# Mutations in a helical minibinder against a bacterial S4 domain protein

The binder covers a largely polar surface of a bacterial S4 domain protein, where loops, strands and part of a helix present charged and amide side chains around a leucine. All structures and binding outcomes here are computed, and none has been measured.

Target sequence: MQEYNAFHLRKSKKEIGMKFELNGEFIRLGDLLKAAGLTGTGGEAKQAVQDGLVNVDRKVCTERGHKIRAGQKVQFKDQTIEVVEQAK

Starting binder, 92 residues: SLEELDELLDRIYEARKRTAKYIEKYRPKSKRIKKLFRKVYQALTDLYFEVIDYLEEGRGSERIIRAVRRALDRIIGIERRIIERYGLPYIQ

Modelled complex:
């Protein structure tokens, strides 16, 4: 059980998600994708979001200006970003 | 078995990648076709996360396997019907 779960989940389908420390109350979705390095340009972030390839808390989000707050997760391709409060 | 569920997750993952290619290809050509594939992509994404939850919980009963397989086959069937209705090339 432990060998199967750890080995298959880590290797095959899911990478360990990254954490993004939020400096204010929120970050807009398009800015988050750029800041986390998941897209190279704002145009790439715009296209990915408008194409419906980005999920916020497991639901598709097509609004690039959507506000992402601490506790939320954003998924794009094989990457998951967990947005967290900045360490005190 | 959890191995069978993991194999289904692989199939869901590859189907999502293919559907994303259709979305990207038809974005400049047809809003209607893009919208149809976005719905397929969303359904595959929902199923993908459901299976991830099962795997993390260690739940891979035959009942779960059959339900996931049936859902995936239905979604792929919808995708194929879109491809055939609009005469689209198959993408790998």
């Amino acid at each position: 059980m432990q060998e199967y779960n750890a080995f298959h989940l880590r290797k095959s389908k899911k990478e360990i998600g990254m954490k993004f420390e939020l400096n204010g109350e929120f970050i807009r979705l398009g800015d988050l994708l750029k800041a986390a390095g998941l897209t190279g340009t704002g145009g790439e972030a715009k296209q990915a979001v408008q194409d419906g390839l980005v999920n916020v808390d497991r639901k598709v989000c097509t609004e690039r200006g959507h506000k992402i707050r601490a506790g939320q997760k954003v998924q794009f391709k094989d990457q998951t970003i967990e947005v967290v409060e900045q360490a005190k | 078995s959890l191995e069978e569920l993991d194999e289904l997750l692989d199939r869901i993952y590859e189907a999502r990648k293919r559907t994303a290619k259709y979305i990207e290809k038809y974005r400049p050509k047809s809003k209607r076709i893009k919208k149809l594939f976005r719905k397929v992509y969303q359904a595959l994404t929902d199923l993908y996360f459901e299976v991830i939850d099962y795997l993390e919980e260690g739940r891979g009963s035959e009942r779960i396997i059959r339900a996931v397989r049936r859902a995936l086959d239905r979604i792929i069937g919808i995708e194929r019907r879109i491809i055939e209705r609009y005469g689209l090339p198959y993408i790998q």

The binder's first two helices face target residues including Asp51, Leu53, Arg58, Gln75 and Asp78. Each candidate is made from, and compared with, the best design so far, called the baseline. Mutations are always in the binder, as is any residue not marked as the target's.

1. The mutation p.Tyr41Ile replaces a helix 2 ring resting on target Leu53. The binder's predicted hold on the target is essentially unchanged, and the baseline stays. In a shifted pose, Ile41 meets target Gly52 while Ala20 settles against target Leu53, possibly compensating for the ring.

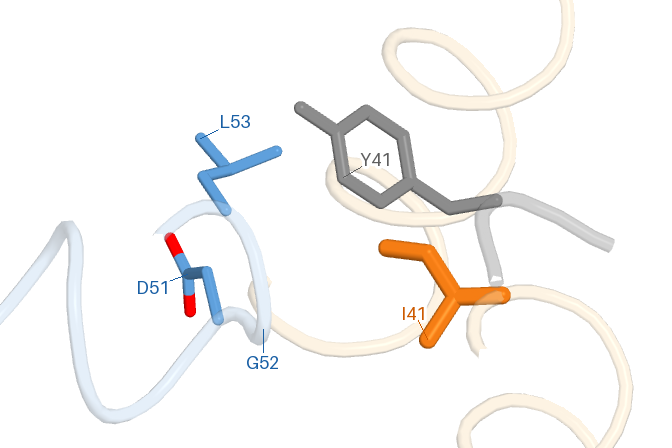
The p.Tyr41Ile site, with the old side chain gray, the new one orange, and target Asp51, Gly52 and Leu53 blue. These views use one predicted model apiece and draw its polar contacts as dashes; the discussion ignores those that don't recur across predictions.

2. This candidate pairs p.Tyr41Leu with p.Phe49Gln, also in helix 2. Tyr41 touches target Leu53, and Phe49 covers target Arg58 and Gln75. The variant is predicted to be a worse binder than the baseline. It cannot be placed reliably, so contacts offer no explanation.

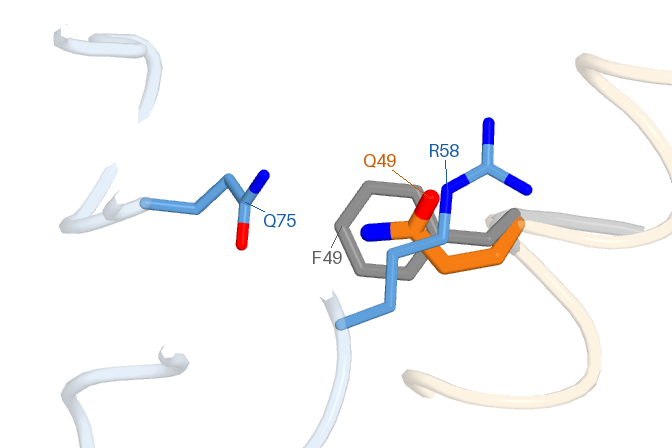
The p.Phe49Gln site, overlaid on the earlier pose, with target Arg58 and Gln75.

3. In helix 1, p.Ala20Val enlarges a residue that only grazes target Leu53. In modelled binding, this makes the design superior to the baseline, and it is carried forward. Val20 sits against that leucine, and the pose shifts, with Arg16 hydrogen-bonding to the backbone of target Lys77. The added methyl groups probably bury more nonpolar surface.

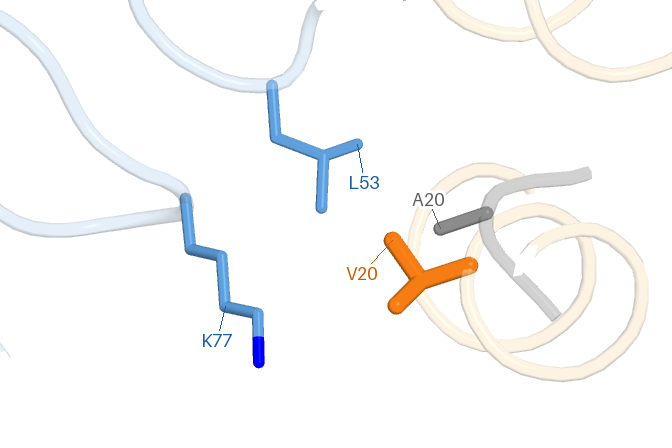
The p.Ala20Val site beside target Leu53 and Lys77.

4. The helix 1 mutations p.Asp6Tyr and p.Tyr13Arg alter residues that lightly brush target Lys13 and Asp78, respectively. Predicted affinity rises, and both join the baseline. Tyr6 lies against target Lys13, while Arg13 contacts target Ser12 and Asp78 and hydrogen-bonds to the serine's backbone. A positive charge plausibly suits the aspartate, although this pair does not separate the contributions.

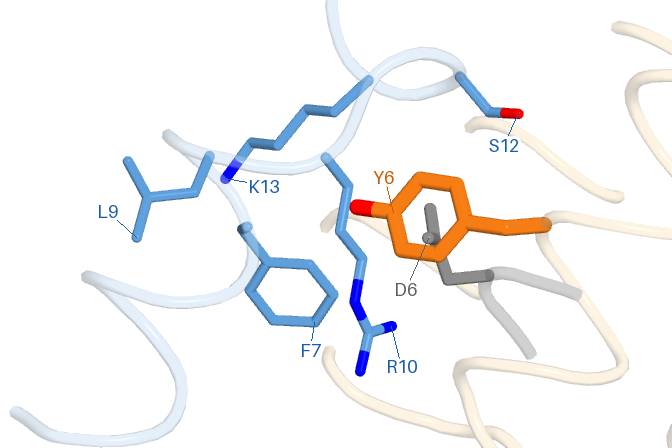
The p.Asp6Tyr site among target Phe7, Leu9, Arg10, Ser12 and Lys13.

5. Together, p.Arg16Lys and p.Lys17Arg swap neighbors in helix 1. Arg16 bonds to the backbone of target Lys77 and forms a salt bridge with target Asp78, which Lys17 scarcely reaches. The binder's computed hold is far stronger, and this becomes the baseline. In a shifted pose, Lys16 keeps the backbone bond and adds one to target Gln75, while Arg17 takes over the salt bridge. Arg13 now bonds to the backbone of target Ile16. Since net charge is unchanged, better placement of the charged groups is the likely cause.

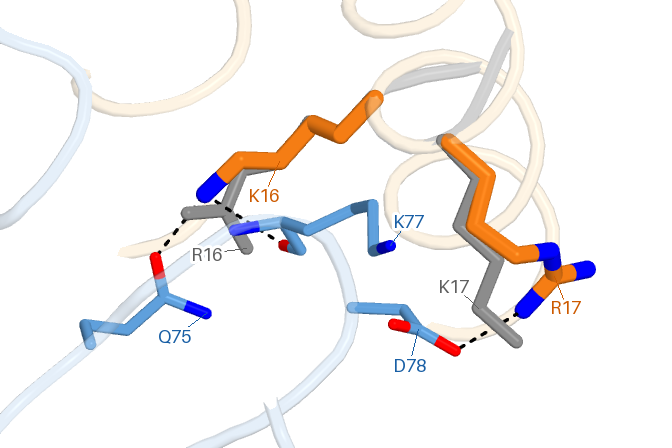
The p.Arg16Lys and p.Lys17Arg sites with target Gln75, Lys77 and Asp78, the old binder overlaid on the new pose.

6. Here p.Arg13Tyr accompanies p.Phe49Glu. Arg13 engages target Ile16 and Asp78, and Phe49 lies across target Asn55, Arg58 and Gln75. The variant is expected to be a far worse binder than the baseline. No dependable pose emerges to show which mutation is responsible.

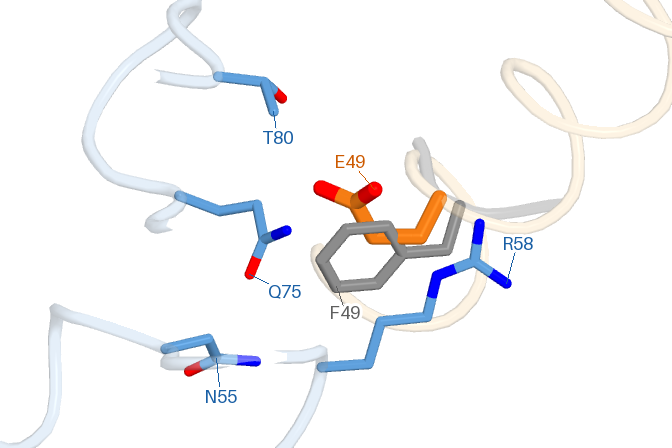
The p.Phe49Glu site with target Asn55, Arg58, Gln75 and Thr80.

7. The pair p.Arg17His and p.Arg27Lys changes helix 1 arginines that form salt bridges with target Asp78 and Asp51, respectively. Arg27 also hydrogen-bonds to target Gln47. In predicted binding, the result is far inferior to the baseline. The pose shifts and both bridges disappear, though Arg38 picks up target Asp51. Shorter reach, and histidine's mostly neutral ring, may explain the loss.

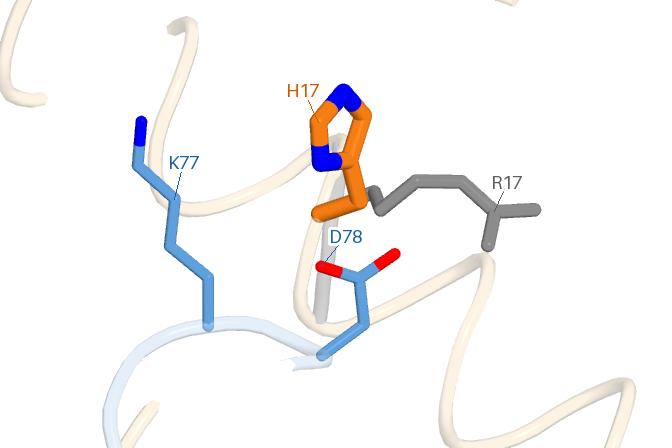
The p.Arg17His site with target Lys77 and Asp78, the old binder overlaid on the new pose.

8. This candidate combines p.Tyr6Thr with p.Phe49Glu. Tyr6 now only skims target Lys14 and Ile16, whereas Phe49 covers target Asn55, Arg58 and Gln75. Computed affinity falls steeply relative to the baseline. Thr6 has no lasting contact, and Glu49 hydrogen-bonds to target Gln75 but leaves target Asn55. A carboxylate may substitute poorly for a broad ring even beside an arginine, though either mutation could contribute.

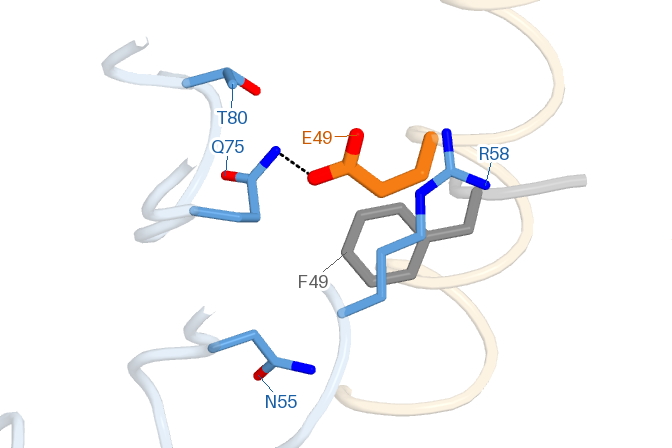
The p.Phe49Glu site facing target Asn55, Arg58, Gln75 and Thr80.

9. The mutations p.Arg27Glu and p.Tyr41Trp come together. Arg27 engages target Gln47 and Asp51, and Tyr41 now hydrogen-bonds to the backbone of target Leu53 and Lys77. The binder's predicted hold is far weaker. The pose is too uncertain to interpret, leaving charge repulsion and crowding by tryptophan as conjectures.

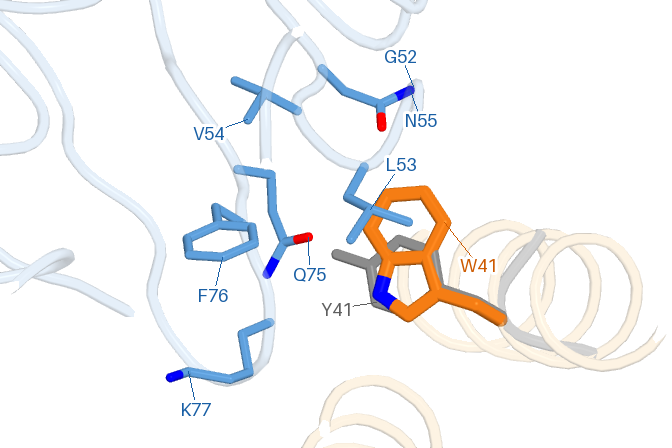
The p.Tyr41Trp site, overlaid on the earlier pose, near target Leu53, Asn55, Gln75 and Lys77.

10. In helix 2, p.Ile52Met replaces a branched side chain nestled against target Ile16. The variant is modelled as a far worse binder than the baseline. Met52 meets target Lys14 and Glu15 instead, the pose moves, and Lys16 loses its hydrogen bonds. Isoleucine's compact shape seems to matter beyond its hydrophobicity.

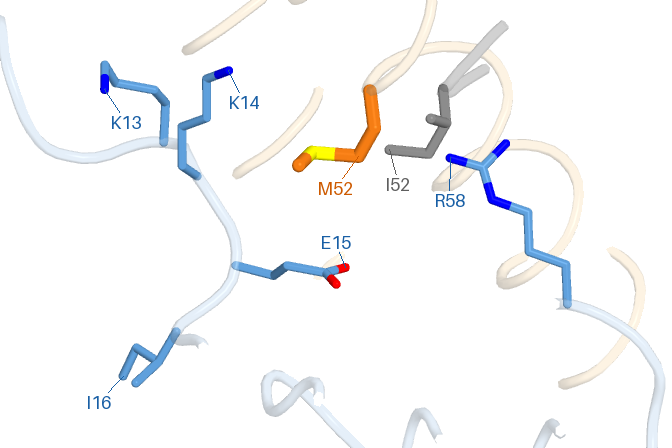
The p.Ile52Met site near target Lys14, Glu15 and Ile16.

11. Alone, p.Arg13Tyr restores the starting residue where arginine touches target Asp78 and bonds to the backbone of target Ile16. In computed binding, this leaves the design far inferior to the baseline. Tyr13 hydrogen-bonds to target Asp78, but the pose shifts and Lys16 loses its bonds to target Gln75 and Lys77. Arginine probably helps keep helix 1 aligned, and its removal could suffice to explain candidate 6.

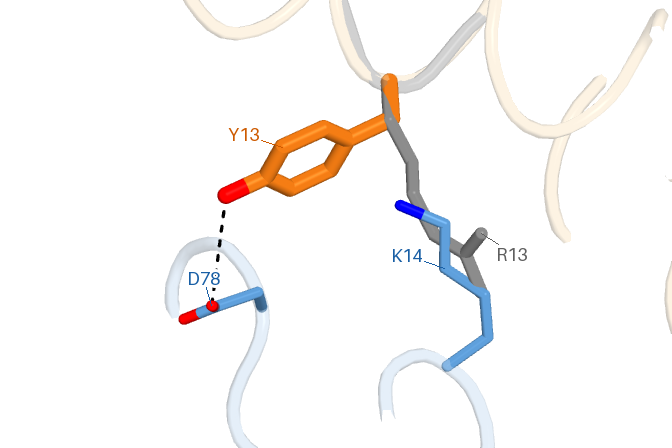
The p.Arg13Tyr site with target Lys14 and Asp78, the old binder overlaid on the new pose.

12. Next, p.Arg27Gln removes a charge facing target Asp51, and p.Phe49Ser removes the ring over target Asn55, Arg58 and Gln75. Predicted affinity drops far below the baseline. Gln27 and Ser49 hydrogen-bond to target Asp51 and Gln75, respectively. These bonds apparently cannot offset the combined loss of salt bridge and aromatic surface.

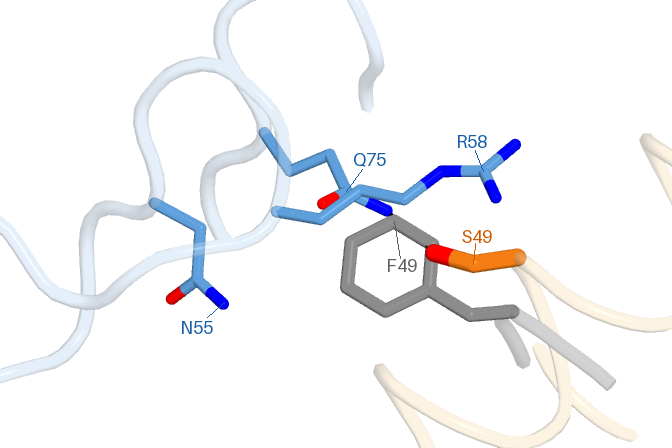
The p.Phe49Ser site with target Asn55, Arg58 and Gln75.

13. In helix 2, p.Lys34Asn replaces a lysine that forms a salt bridge with target Asp51. The binder's modelled hold is about the same, and the baseline stays. Asn34 makes no persistent contact, while Arg38 moves against the aspartate. The bridge may be dispensable because Arg27 also pairs with that residue.

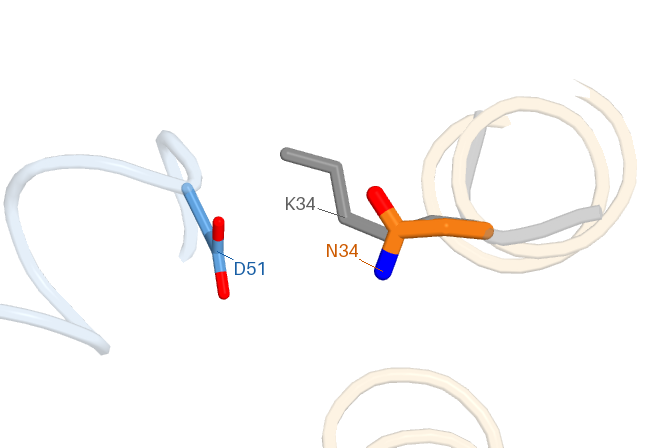
The p.Lys34Asn site beside target Asp51.

14. This candidate joins p.Arg17Gln to p.Arg81Tyr. Arg17 contacts target Lys77 and Asp78, whereas Arg81, in helix 3, has no stable partner on the target. The variant is predicted to be a far worse binder than the baseline. Gln17 hardly reaches the aspartate, Tyr81 stays unengaged, and the pose shifts. The lost salt bridge at position 17 is the likelier cause, though it is not isolated here.

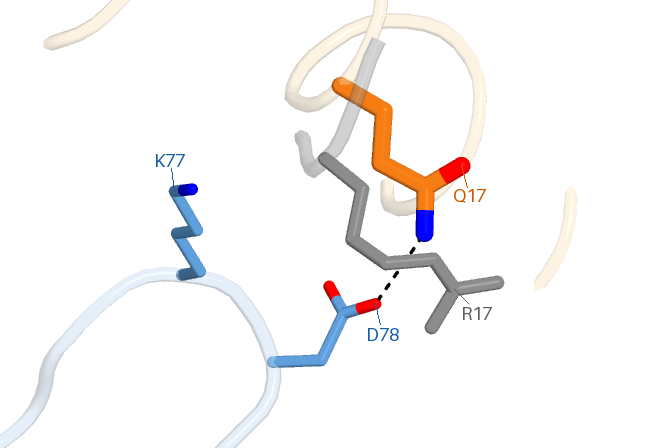
The p.Arg17Gln site with target Lys77 and Asp78.

15. The mutation p.Tyr41Phe removes the hydroxyl from a residue bonded to the backbone of target Leu53 and Lys77. In expected binding, this makes the design far inferior to the baseline. Phe41 still touches the leucine, but both bonds vanish and the pose moves. The hydroxyl probably anchors this pose. The starting design lacks those bonds, which may be why it tolerates isoleucine in candidate 1.

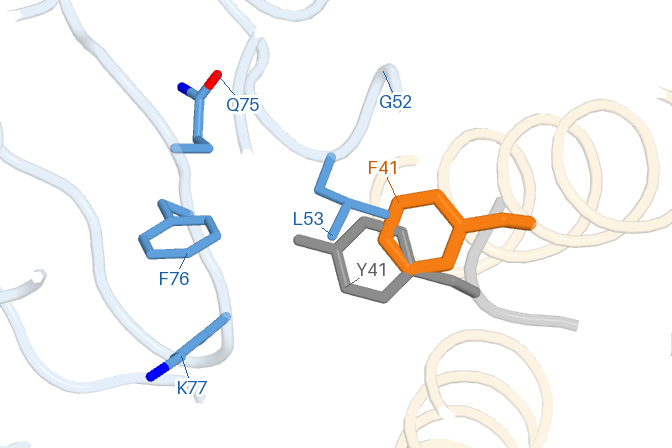
The p.Tyr41Phe site among target Gly52, Leu53, Gln75, Phe76 and Lys77.

16. With p.Phe49His, a smaller, more polar ring replaces the one spanning target Asn55, Arg58 and Gln75. Modelled affinity falls sharply against the baseline. Of these partners, His49 keeps only the arginine, and the pose shifts. This patch appears to favor a broad nonpolar face, consistent with the glutamine, glutamate and serine candidates.

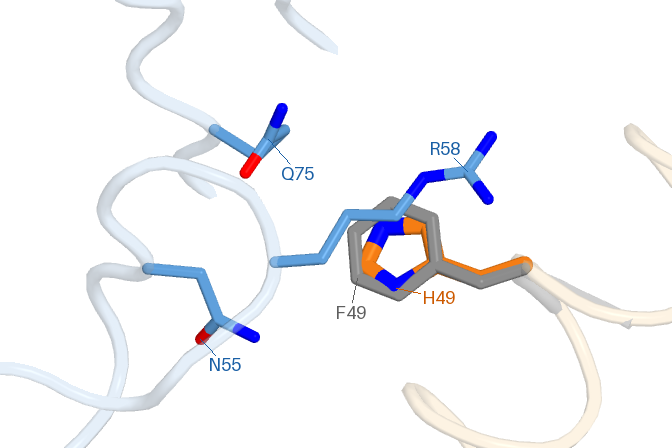
The p.Phe49His site with target Asn55, Arg58 and Gln75, the old binder overlaid on the new pose.

17. By itself, p.Arg17His replaces the arginine that lies along target Lys77 and pairs with target Asp78. The binder's predicted hold is far weaker. His17 finds no lasting partner, and the shifted pose costs Arg13 and Lys16 hydrogen bonds. Arg17 likely steadies its neighbors, and its loss alone could account for candidate 7.

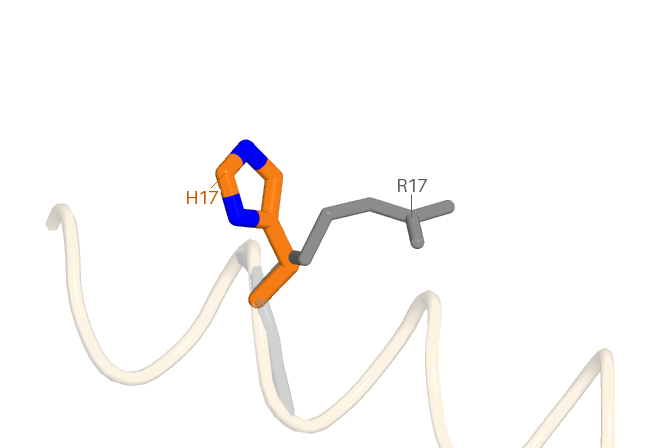
The p.Arg17His site, the old binder overlaid on the new pose, with no target residue close enough to draw.

The best design is candidate 5, which carries p.Asp6Tyr, p.Tyr13Arg, p.Arg16Lys, p.Lys17Arg and p.Ala20Val. Its interface is modelled with confidence, and it is predicted to bind far better than the starting design.

Final binder: SLEELYELLDRIREAKRRTVKYIEKYRPKSKRIKKLFRKVYQALTDLYFEVIDYLEEGRGSERIIRAVRRALDRIIGIERRIIERYGLPYIQ

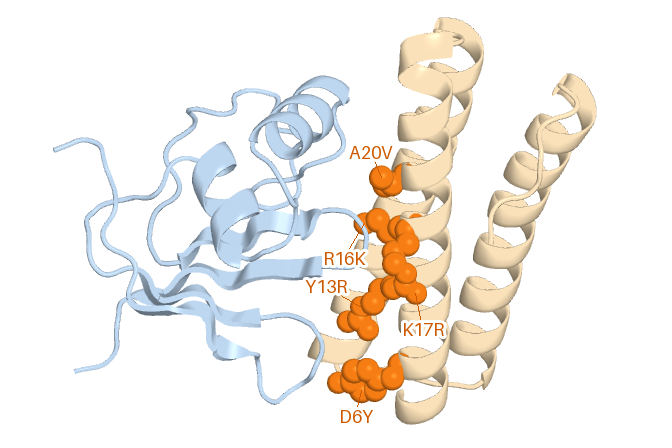
The final complex, with the target pale blue, the binder pale orange and the mutated side chains as orange spheres.

On helix 1, the predictions favor long basic side chains: Arg13 for the backbone of target Ile16, Lys16 for target Gln75 and the backbone of target Lys77, and Arg17 for target Asp78. Nonpolar Val20 and Ile23 cover target Leu53. Arg27 engages target Gln47 and Asp51, although it is never tested alone, while Lys34 appears replaceable.

On helix 2, they favor Tyr41 with its hydroxyl, a nonpolar aromatic ring at position 49, and branched Ile52 against target Ile16. The untested Tyr48 and Asp53 add a hydrogen bond to target Thr80 and a salt bridge with target Arg58, respectively. The predictions argue against neutral replacements at positions 13 and 17, polar residues at 49, and assuming that conservative changes at 41 or 52 are harmless.